# Designing a minibinder for an archaeal winged helix-turn-helix protein

The surface this binder covers is a largely hydrophobic patch of helices and adjoining loops, bordered by acidic side chains. It belongs to a winged helix-turn-helix domain-containing protein from a Candidatus Bathyarchaeota archaeon. Every structure and outcome here is a computed prediction, with no experimental check.

Target sequence: MNDIIERALLIIKQCGSNGILKNELAERLNIDLNILNEVVNDLIKSGAVREVRNPSRNDVKLIAVEREAYEEFLEIIKEVPCFSCPNILSCGEGQEITPVKCYILTKWLDNMVSKVH

Starting binder, 64 residues: SNPLRRIARILLREARRLAKISPKEAKIFIRALKNFLFQAVEKTGDEELEEMLEEAEELEEEVN

Computed backbone of the complex, before any changes:
């Protein structure tokens, strides 16, 4: 069972953001769909894989969570000022450089809050 | 509806991951996360953001 789970995850990762249908994954692993459903449930439960529904084709594809989550994380650290701040090691509550006095962070937060109309 | 909650959740998830594999990098990352959360809480008064700030403080103690 663990060998099949590892092989399934590897195949799903190789498909990238395009993902793979359950029946296609079962064919590649040469297992029946009942066994594949157990493997997929284990991968979803562990957080390694998620299902993506295509409403126009009424199908469900499997995508490795690590890739998609990492792309979103990269965008966030580009946007939040503190993660690119040259003064981060000298900045903190109670210090001379502090988030309470930070114009850049405060302005960024004001913009984020105002976008939620 | 608060976009800052989503941002904070993603950042805190990464902080937990870094704490396990690279405590030195986690220290710097958590410091940035705490500074962001502190001011976000001051701006919004949001209870979930306050909870995440407390979690970040606990994680900081774990890696120090």
């Amino acid at each position: 069972m663990n060998d099949i789970i590892e092989r399934a995850l590897l195949i799903i990762k190789q498909c990238g953001s395009n993902g793979i249908l359950k029946n296609e994954l079962a064919e590649r692993l040469n297992i029946d769909l009942n066994i594949l459903n157990e493997v997929v449930n284990d991968l979803i439960k562990s957080g390694a894989v998620r299902e993506v529904r295509n409403p126009s084709r009424n199908d469900v594809k499997l995508i490795a969570v690590e890739r998609e989550a990492y792309e979103e994380f990269l965008e966030i650290i580009k946007e939040v000022p503190c993660f690119s701040c040259p003064n981060i090691l000298s900045c903190g509550e109670g210090q001379e450089i502090t988030p309470v006095k930070c114009y850049i962070l405060t302005k960024w937060l004001d913009n984020m809050v105002s976008k939620v109309h | 509806s608060n976009p800052l909650r989503r941002i904070a959740r993603i950042l805190l998830r990464e902080a937990r991951r870094l704490a396990k594999i690279s405590p030195k990098e986690a220290k710097i990352f958590i410091r940035a996360l705490k500074n962001f959360l502190f001011q976000a809480v001051e701006k919004t008064g949001d209870e979930e953001l306050e909870e995440m700030l407390e979690e970040a403080e606990e994680l900081e103690e774990e890696v120090n």

The binder lays its first two helices on the target. Each trial is compared with the reference, the best design so far. Substitutions are always in the binder, and the residues they touch are the target's.

## 1. Arg31 and Ala32

In helix 2, Arg31 rests on Ile88 and hydrogen-bonds to the Cys91 backbone, while Ala32 nestles against Cys82, Phe83 and Ile88. True or false: Arg31 to Met with Ala32 to Leu would cost binding?

True, predicted binding falls sharply, leaving no reliable pose. Leucine may overfill the alanine's space, and methionine cannot replace arginine's hydrogen bond; either could be responsible.

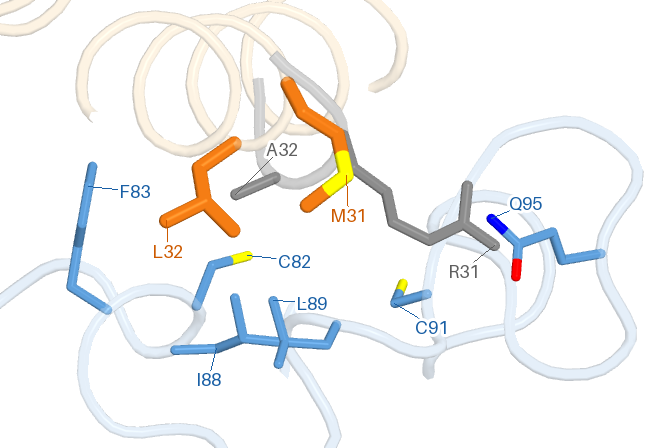
Arg31 to Met and Ala32 to Leu near Cys82, Phe83, Ile88 and Cys91, with old side chains gray, new ones orange and target residues blue. Dashes in these pictures mark polar contacts in a single prediction; the text follows the consensus of the predictions, so the two can differ.

## 2. Pro3 and Phe38

Pro3 in helix 1 touches Met112 and Val116; Phe38 in helix 2 touches Glu93 and Val100. What do Pro3 to Met and Phe38 to Tyr do to the interaction?

Nothing notable in the model, so the reference stays. Methionine keeps Met112, and tyrosine keeps Glu93 while trading Val100 for Pro99. Similar contacts seem to replace the old ones.

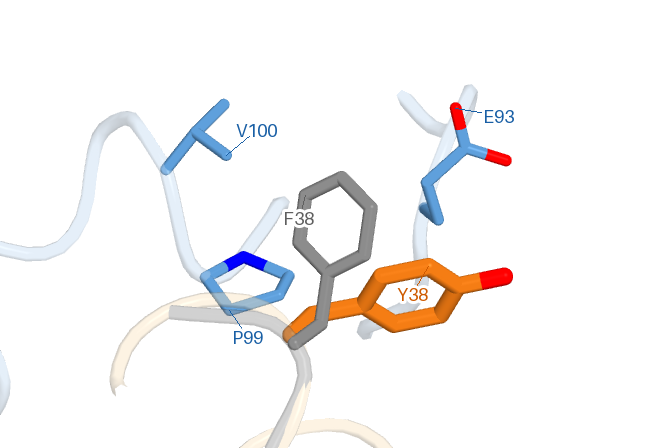
Phe38 to Tyr beside Glu93, Pro99 and Val100.

## 3. Ile7

Ile7 in helix 1 lies against Ile76 and Trp108. Does Ile7 to Lys leave affinity intact?

Predicted affinity actually increases, and this becomes the reference. Lysine keeps both contacts, reaches Met112 and forms a salt bridge with Glu79. Its carbon chain probably does isoleucine's job while its charged tip pairs with the acid.

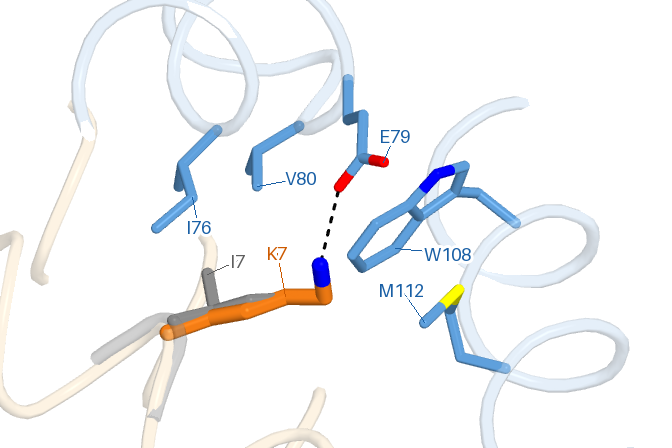
Ile7 to Lys among Ile76, Glu79, Trp108 and Met112.

## 4. Leu11 and Arg31

Leu11 in helix 1 fits against Phe73, Ile76 and Phe83; Arg31 meets Ile88 and the Cys91 backbone. Is Leu11 to Tyr with Arg31 to Leu worth pursuing?

No, it is predicted to bind far worse, and the model finds no convincing placement. Tyrosine may be too bulky and polar for this hydrophobic site, though losing arginine's hydrogen bond could also matter.

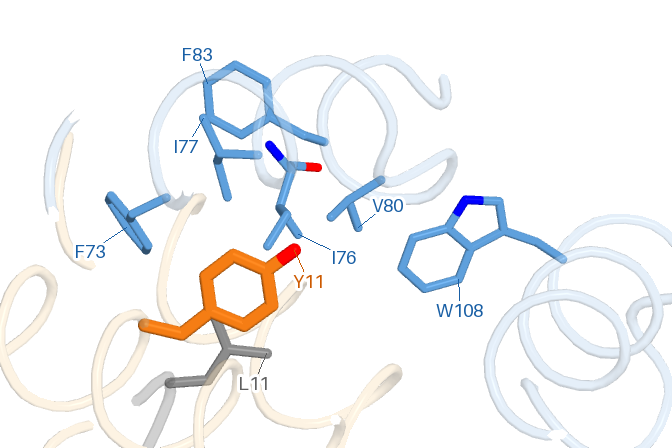
Leu11 to Tyr near Phe73, Ile76 and Phe83.

## 5. Arg6 and Phe36

Arg6 in helix 1 forms a salt bridge with Glu72; Phe36 in helix 2 contacts Val80, Trp108 and Leu109. Arg6 to Asn with Phe36 to Thr: gain, loss or wash?

A predicted wash, so the reference stays. Asparagine only grazes Glu72, and threonine keeps just Val80. Binder Leu4 also loses Met112. New packing by binder Lys7 on Glu79, Ala40 on Leu109 and Lys43 on Asp110 may compensate.

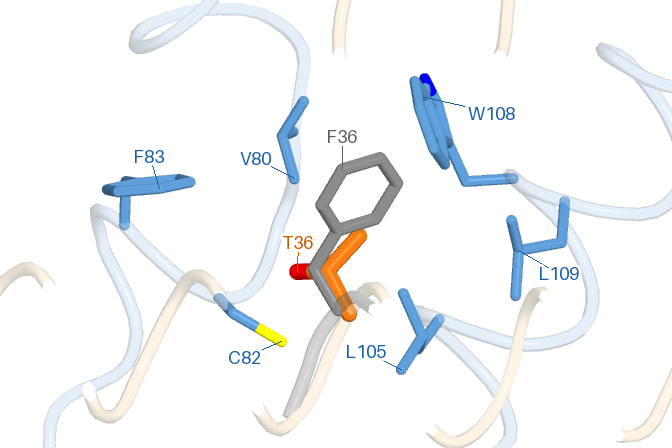
Phe36 to Thr near Val80, Trp108 and Leu109.

## 6. Ser1 and Leu11

Ser1, at the binder's tip, brushes Val116; Leu11 sits against Phe73, Ile76 and Phe83. True or false: Ser1 to Met with Leu11 to Gln would cost binding?

True, the predicted loss is large, with no dependable pose. A polar amide among hydrophobic residues is the likelier cause. Both Leu11 replacements fare badly, although neither is tested alone.

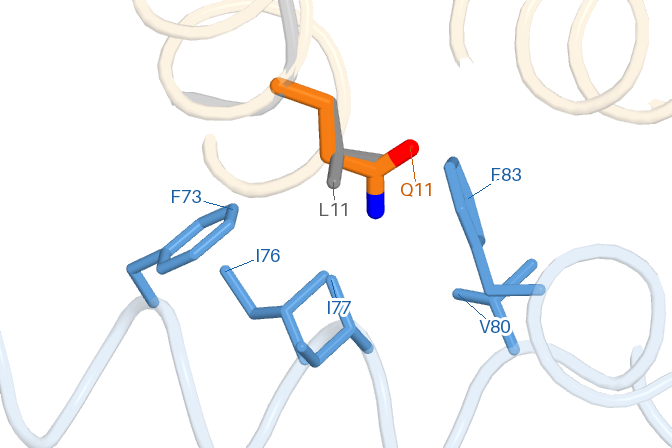
Leu11 to Gln, laid onto the earlier design's pose, near Phe73, Ile76 and Phe83.

## 7. Asn2 and Glu57

Neither Asn2 in helix 1 nor Glu57 in helix 3 steadily touches the target. What do Asn2 to Met and Glu57 to Arg do to the interaction?

They tighten it in the model, and both carry forward. Methionine finds no lasting partner, but arginine forms a salt bridge with Glu93. Turning possible repulsion into attraction plausibly explains the gain, though the substitutions are not separated.

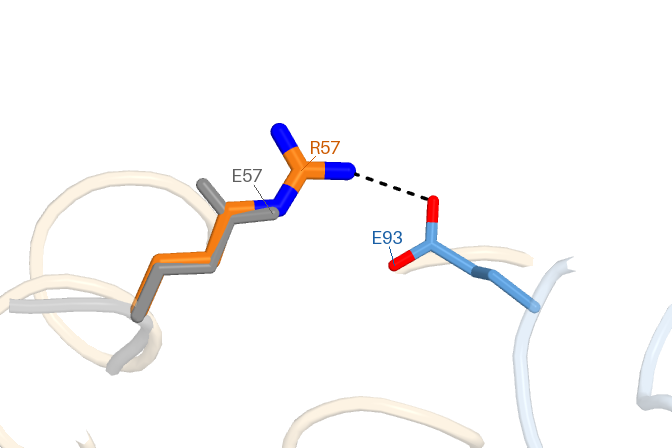
Glu57 to Arg beside Glu93.

## 8. Ile28

Ile28 in helix 2 leans on Ile88. Does Ile28 to Val leave affinity intact?

Yes, predicted affinity holds, and the reference stays. The shorter valine only skims Ile88 and Leu89, suggesting that this packing contributes little.

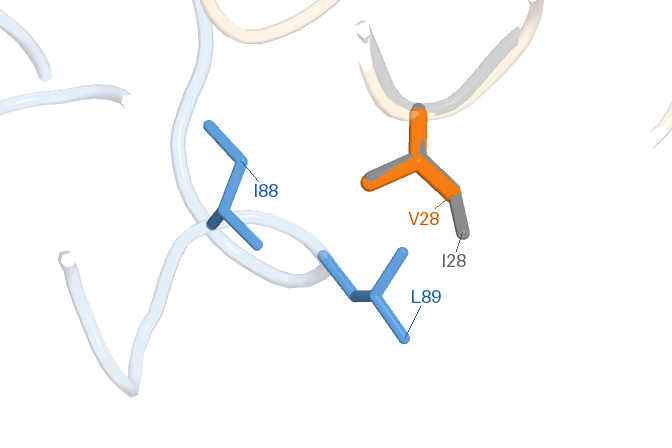
Ile28 to Val beside Ile88 and Leu89.

## 9. Lys7 and Lys34

Lys7 pairs with Glu79 and lies along Ile76, Trp108 and Met112; Lys34 in helix 2 grazes Glu93. Is Lys7 to Leu with Lys34 to Arg worth pursuing?

No, predicted binding is far worse. Leucine keeps only Ile76 and Trp108, while arginine brushes Cys91, Gly92 and Glu93. The lost salt bridge is a likely contributor, consistent with trial 3, but Arg34 may share responsibility.

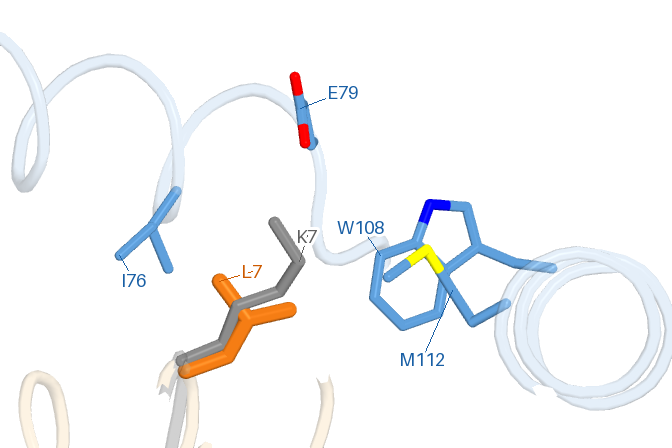
Lys7 to Leu among Ile76, Glu79, Trp108 and Met112.

## 10. Leu33 and Gln39

In helix 2, Leu33 grazes Phe83, while Gln39 contacts Pro99, Val100, Leu105 and Leu109 and hydrogen-bonds to Thr106. Leu33 to Tyr with Gln39 to Gly: gain, loss or wash?

A predicted gain, and both enter the reference. Tyrosine settles on Phe83, while glycine retains only faint contacts. Elsewhere in the binder, Arg31 gains a hydrogen bond to the Leu89 backbone, Glu42 reaches Val100, and Phe36 trades Leu109 for Cys82. Removing glutamine may let the helix seat differently, but this pair alone cannot assign credit.

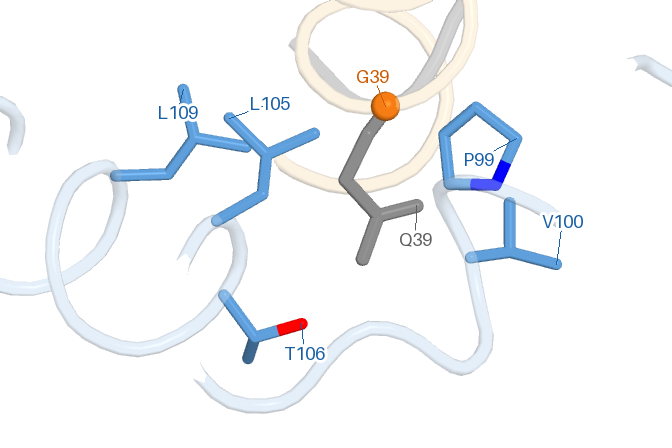
Gln39 to Gly near Pro99, Val100, Leu105, Thr106 and Leu109.

## 11. Pro3

Pro3 now has no steady target contact. True or false: Pro3 to Met would cost binding?

False, predicted binding is retained, and the reference stays. Methionine just brushes Met112 and Lys115, apparently too lightly to matter.

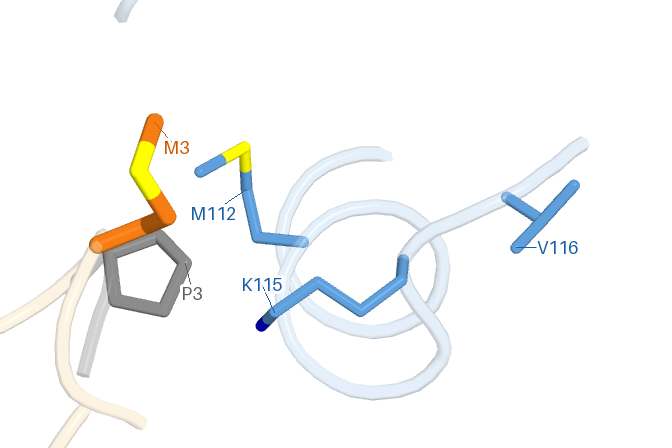
Pro3 to Met near Met112, Lys115 and Val116.

## 12. Phe38

Phe38 now covers Glu93, Pro99 and Val100. What does Phe38 to Ala do to the interaction?

The modelled interaction holds, and the reference stays. Alanine still touches Glu93 and Pro99, so the ring and its Val100 contact seem dispensable.

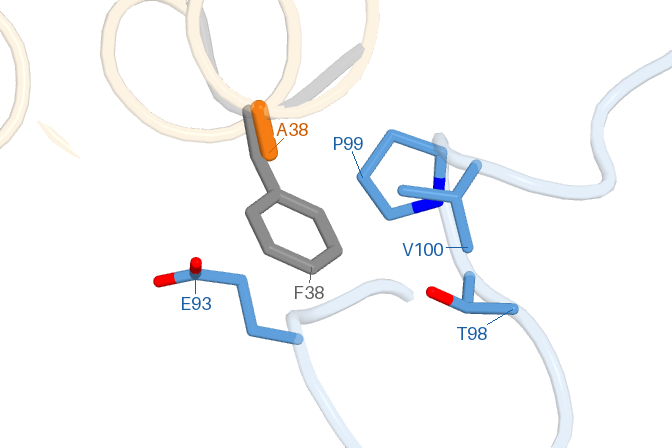
Phe38 to Ala near Glu93, Pro99 and Val100.

## 13. Phe38 and Gly39

Phe38 covers Glu93, Pro99 and Val100; Gly39 lies lightly against Pro99, Leu105 and Leu109. Do Phe38 to Arg and Gly39 to Arg leave affinity intact?

No, predicted affinity drops. Arg38 forms a salt bridge with Glu93, and Arg39 fills in against glycine's neighbours and hydrogen-bonds to Thr106. Binder Met2 and Ile28 gain contacts too. However, Lys7 loses Trp108, and the Arg31 and Glu42 contacts gained in trial 10 vanish. A long side chain at 39 may undo that seating, though Arg38 could contribute.

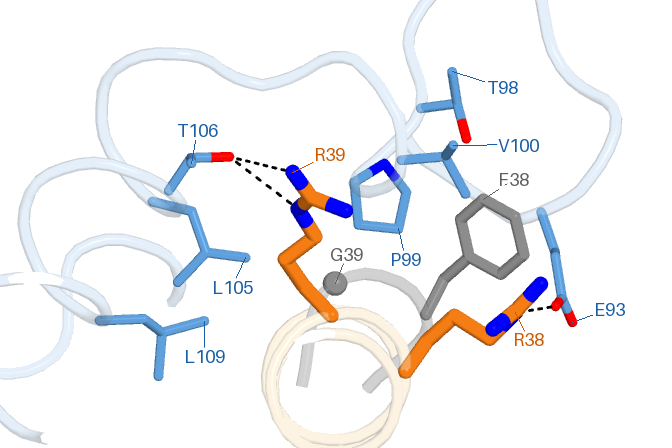
Phe38 to Arg and Gly39 to Arg near Glu93, Pro99, Leu105, Thr106 and Leu109.

## 14. Arg31 and Glu42

Arg31 rests on Ile88 and Leu89 and hydrogen-bonds to their backbones and that of Cys91; Glu42 in helix 2 touches Val100. Is Arg31 to Ser with Glu42 to His worth pursuing?

Not for binding, which is predicted to be about the same, so the reference stays. Serine hydrogen-bonds to the Ile88 backbone, and histidine keeps Val100. Arginine thus seems replaceable here, perhaps because serine, unlike the earlier methionine and leucine, still offers a hydrogen bond.

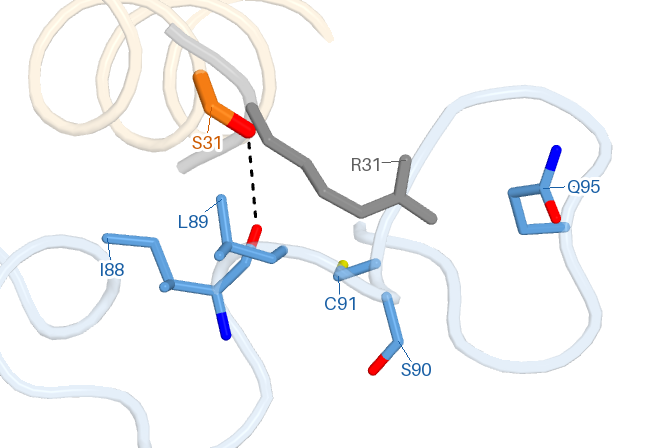
Arg31 to Ser near Ile88, Leu89 and Cys91.

## 15. Tyr33 and Phe38

Tyr33 sits on Phe83, and Phe38 on Glu93, Pro99 and Val100. Tyr33 to Leu with Phe38 to Ala: gain, loss or wash?

A computed wash, leaving the reference in place. Leucine grazes Phe83, and alanine keeps Glu93 and Pro99. Binder Asn35 gains Cys82 while Ala32 loses Ile88. Since Ala38 alone is neutral, Tyr33 seems unnecessary, pointing to Gly39 as the likelier source of trial 10's gain.

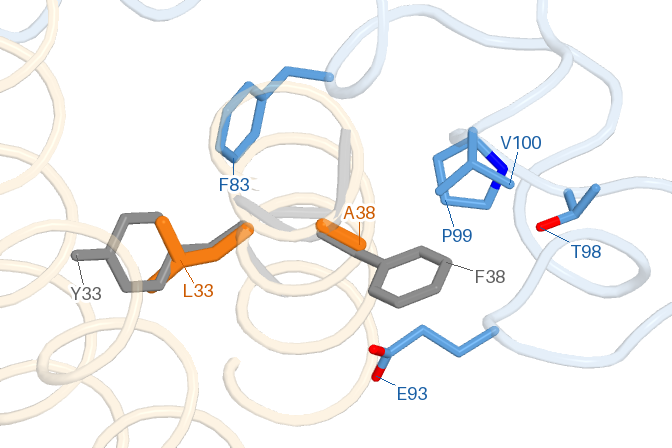
Tyr33 to Leu and Phe38 to Ala near Phe83, Glu93, Pro99 and Val100.

## 16. Glu55

Glu55 in helix 3 has no steady target partner. True or false: Glu55 to Gln would cost binding?

False, predicted binding is retained, and the reference stays. Glutamine finds no partner either, so this charge is probably too distant to matter.

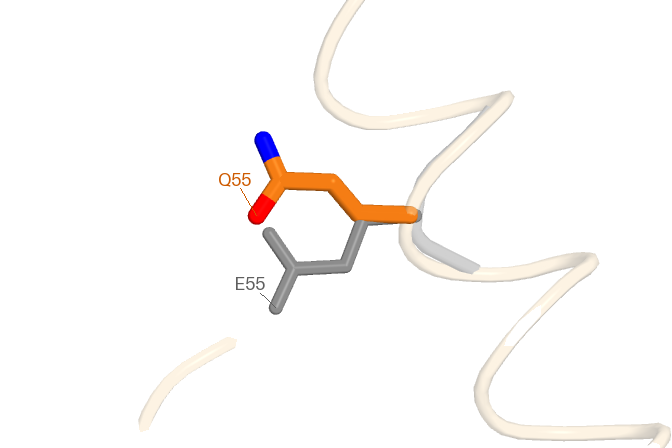
Glu55 to Gln, with no target residue close enough to draw.

## 17. Ile30

Ile30 in helix 2 makes no lasting target contact. What does Ile30 to Val do to the interaction?

Nothing notable is predicted, and the reference stays. Valine also remains off the interface, which likely explains the result, although binder Ile28 picks up Leu89.

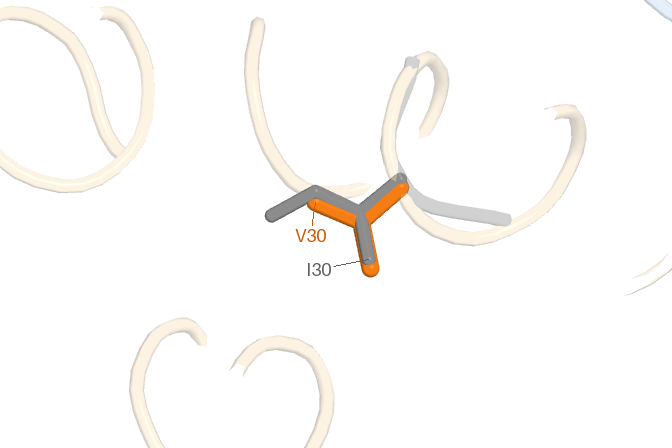
Ile30 to Val, with no target residue near enough to show.

## 18. Lys43

Lys43 in helix 2 touches Leu109 and forms a salt bridge with Asp110. Does Lys43 to Tyr leave affinity intact?

Yes, predicted affinity is intact, and the reference stays. Tyrosine lies across Thr106, Leu109, Asp110 and Val113 and hydrogen-bonds to Asp110, plausibly making up for the salt bridge.

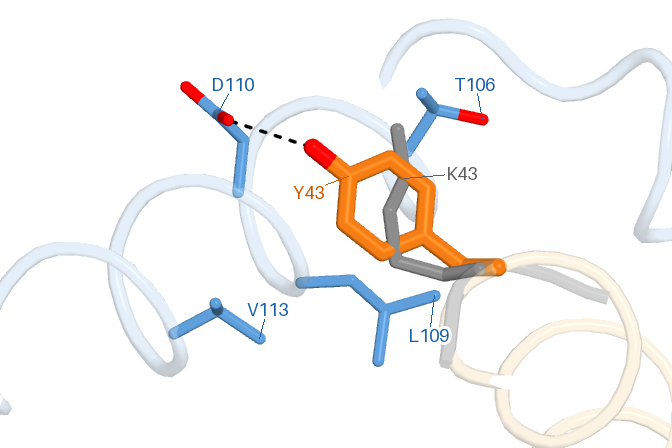
Lys43 to Tyr near Thr106, Leu109, Asp110 and Val113.

## What this target wants

The best design comes from trial 10 and carries Asn2 to Met, Ile7 to Lys, Leu33 to Tyr, Gln39 to Gly and Glu57 to Arg. It is predicted to bind far better than the start, with a confidently modelled interface.

Final binder: SMPLRRKARILLREARRLAKISPKEAKIFIRAYKNFLFGAVEKTGDEELEEMLEEARELEEEVN

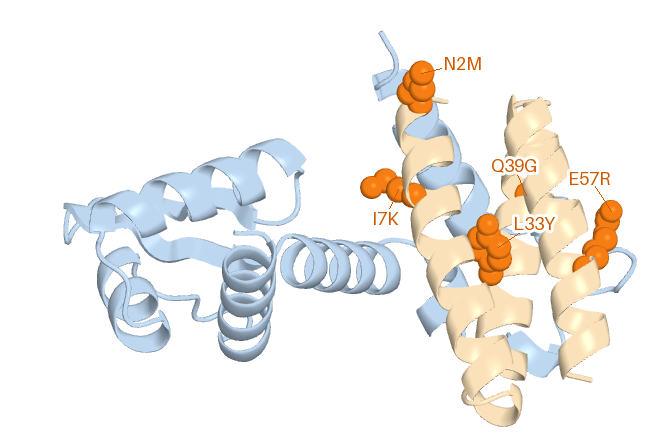
The final complex, target pale blue and binder pale orange, with side chains that differ from the start as orange spheres.

The predictions favor a hydrophobic centre, with binder Ile10, Leu11, Phe29 and Ala32 covering the target's Phe73, Ile76 and Phe83, and binder Leu4 on Trp108. Beside it, they favor long, positive side chains facing acids: Lys7 toward Glu79 and, less certainly, Arg57 toward Glu93. Along the target's Ile88 to Cys91 backbone, they favor hydrogen-bond donors, supplied by binder positions 31 and 35, and at position 39 they lean toward glycine.

Binder positions 3, 28, 30, 33, 38, 43 and 55 tolerate the alternatives tried, apart from unresolved doubt over Arg38. The choices to avoid, all inferred from paired substitutions, are polar or bulky replacements for Leu11, a large residue at 32 or 39, a hydrophobic one at 31, and loss of the charge at 7.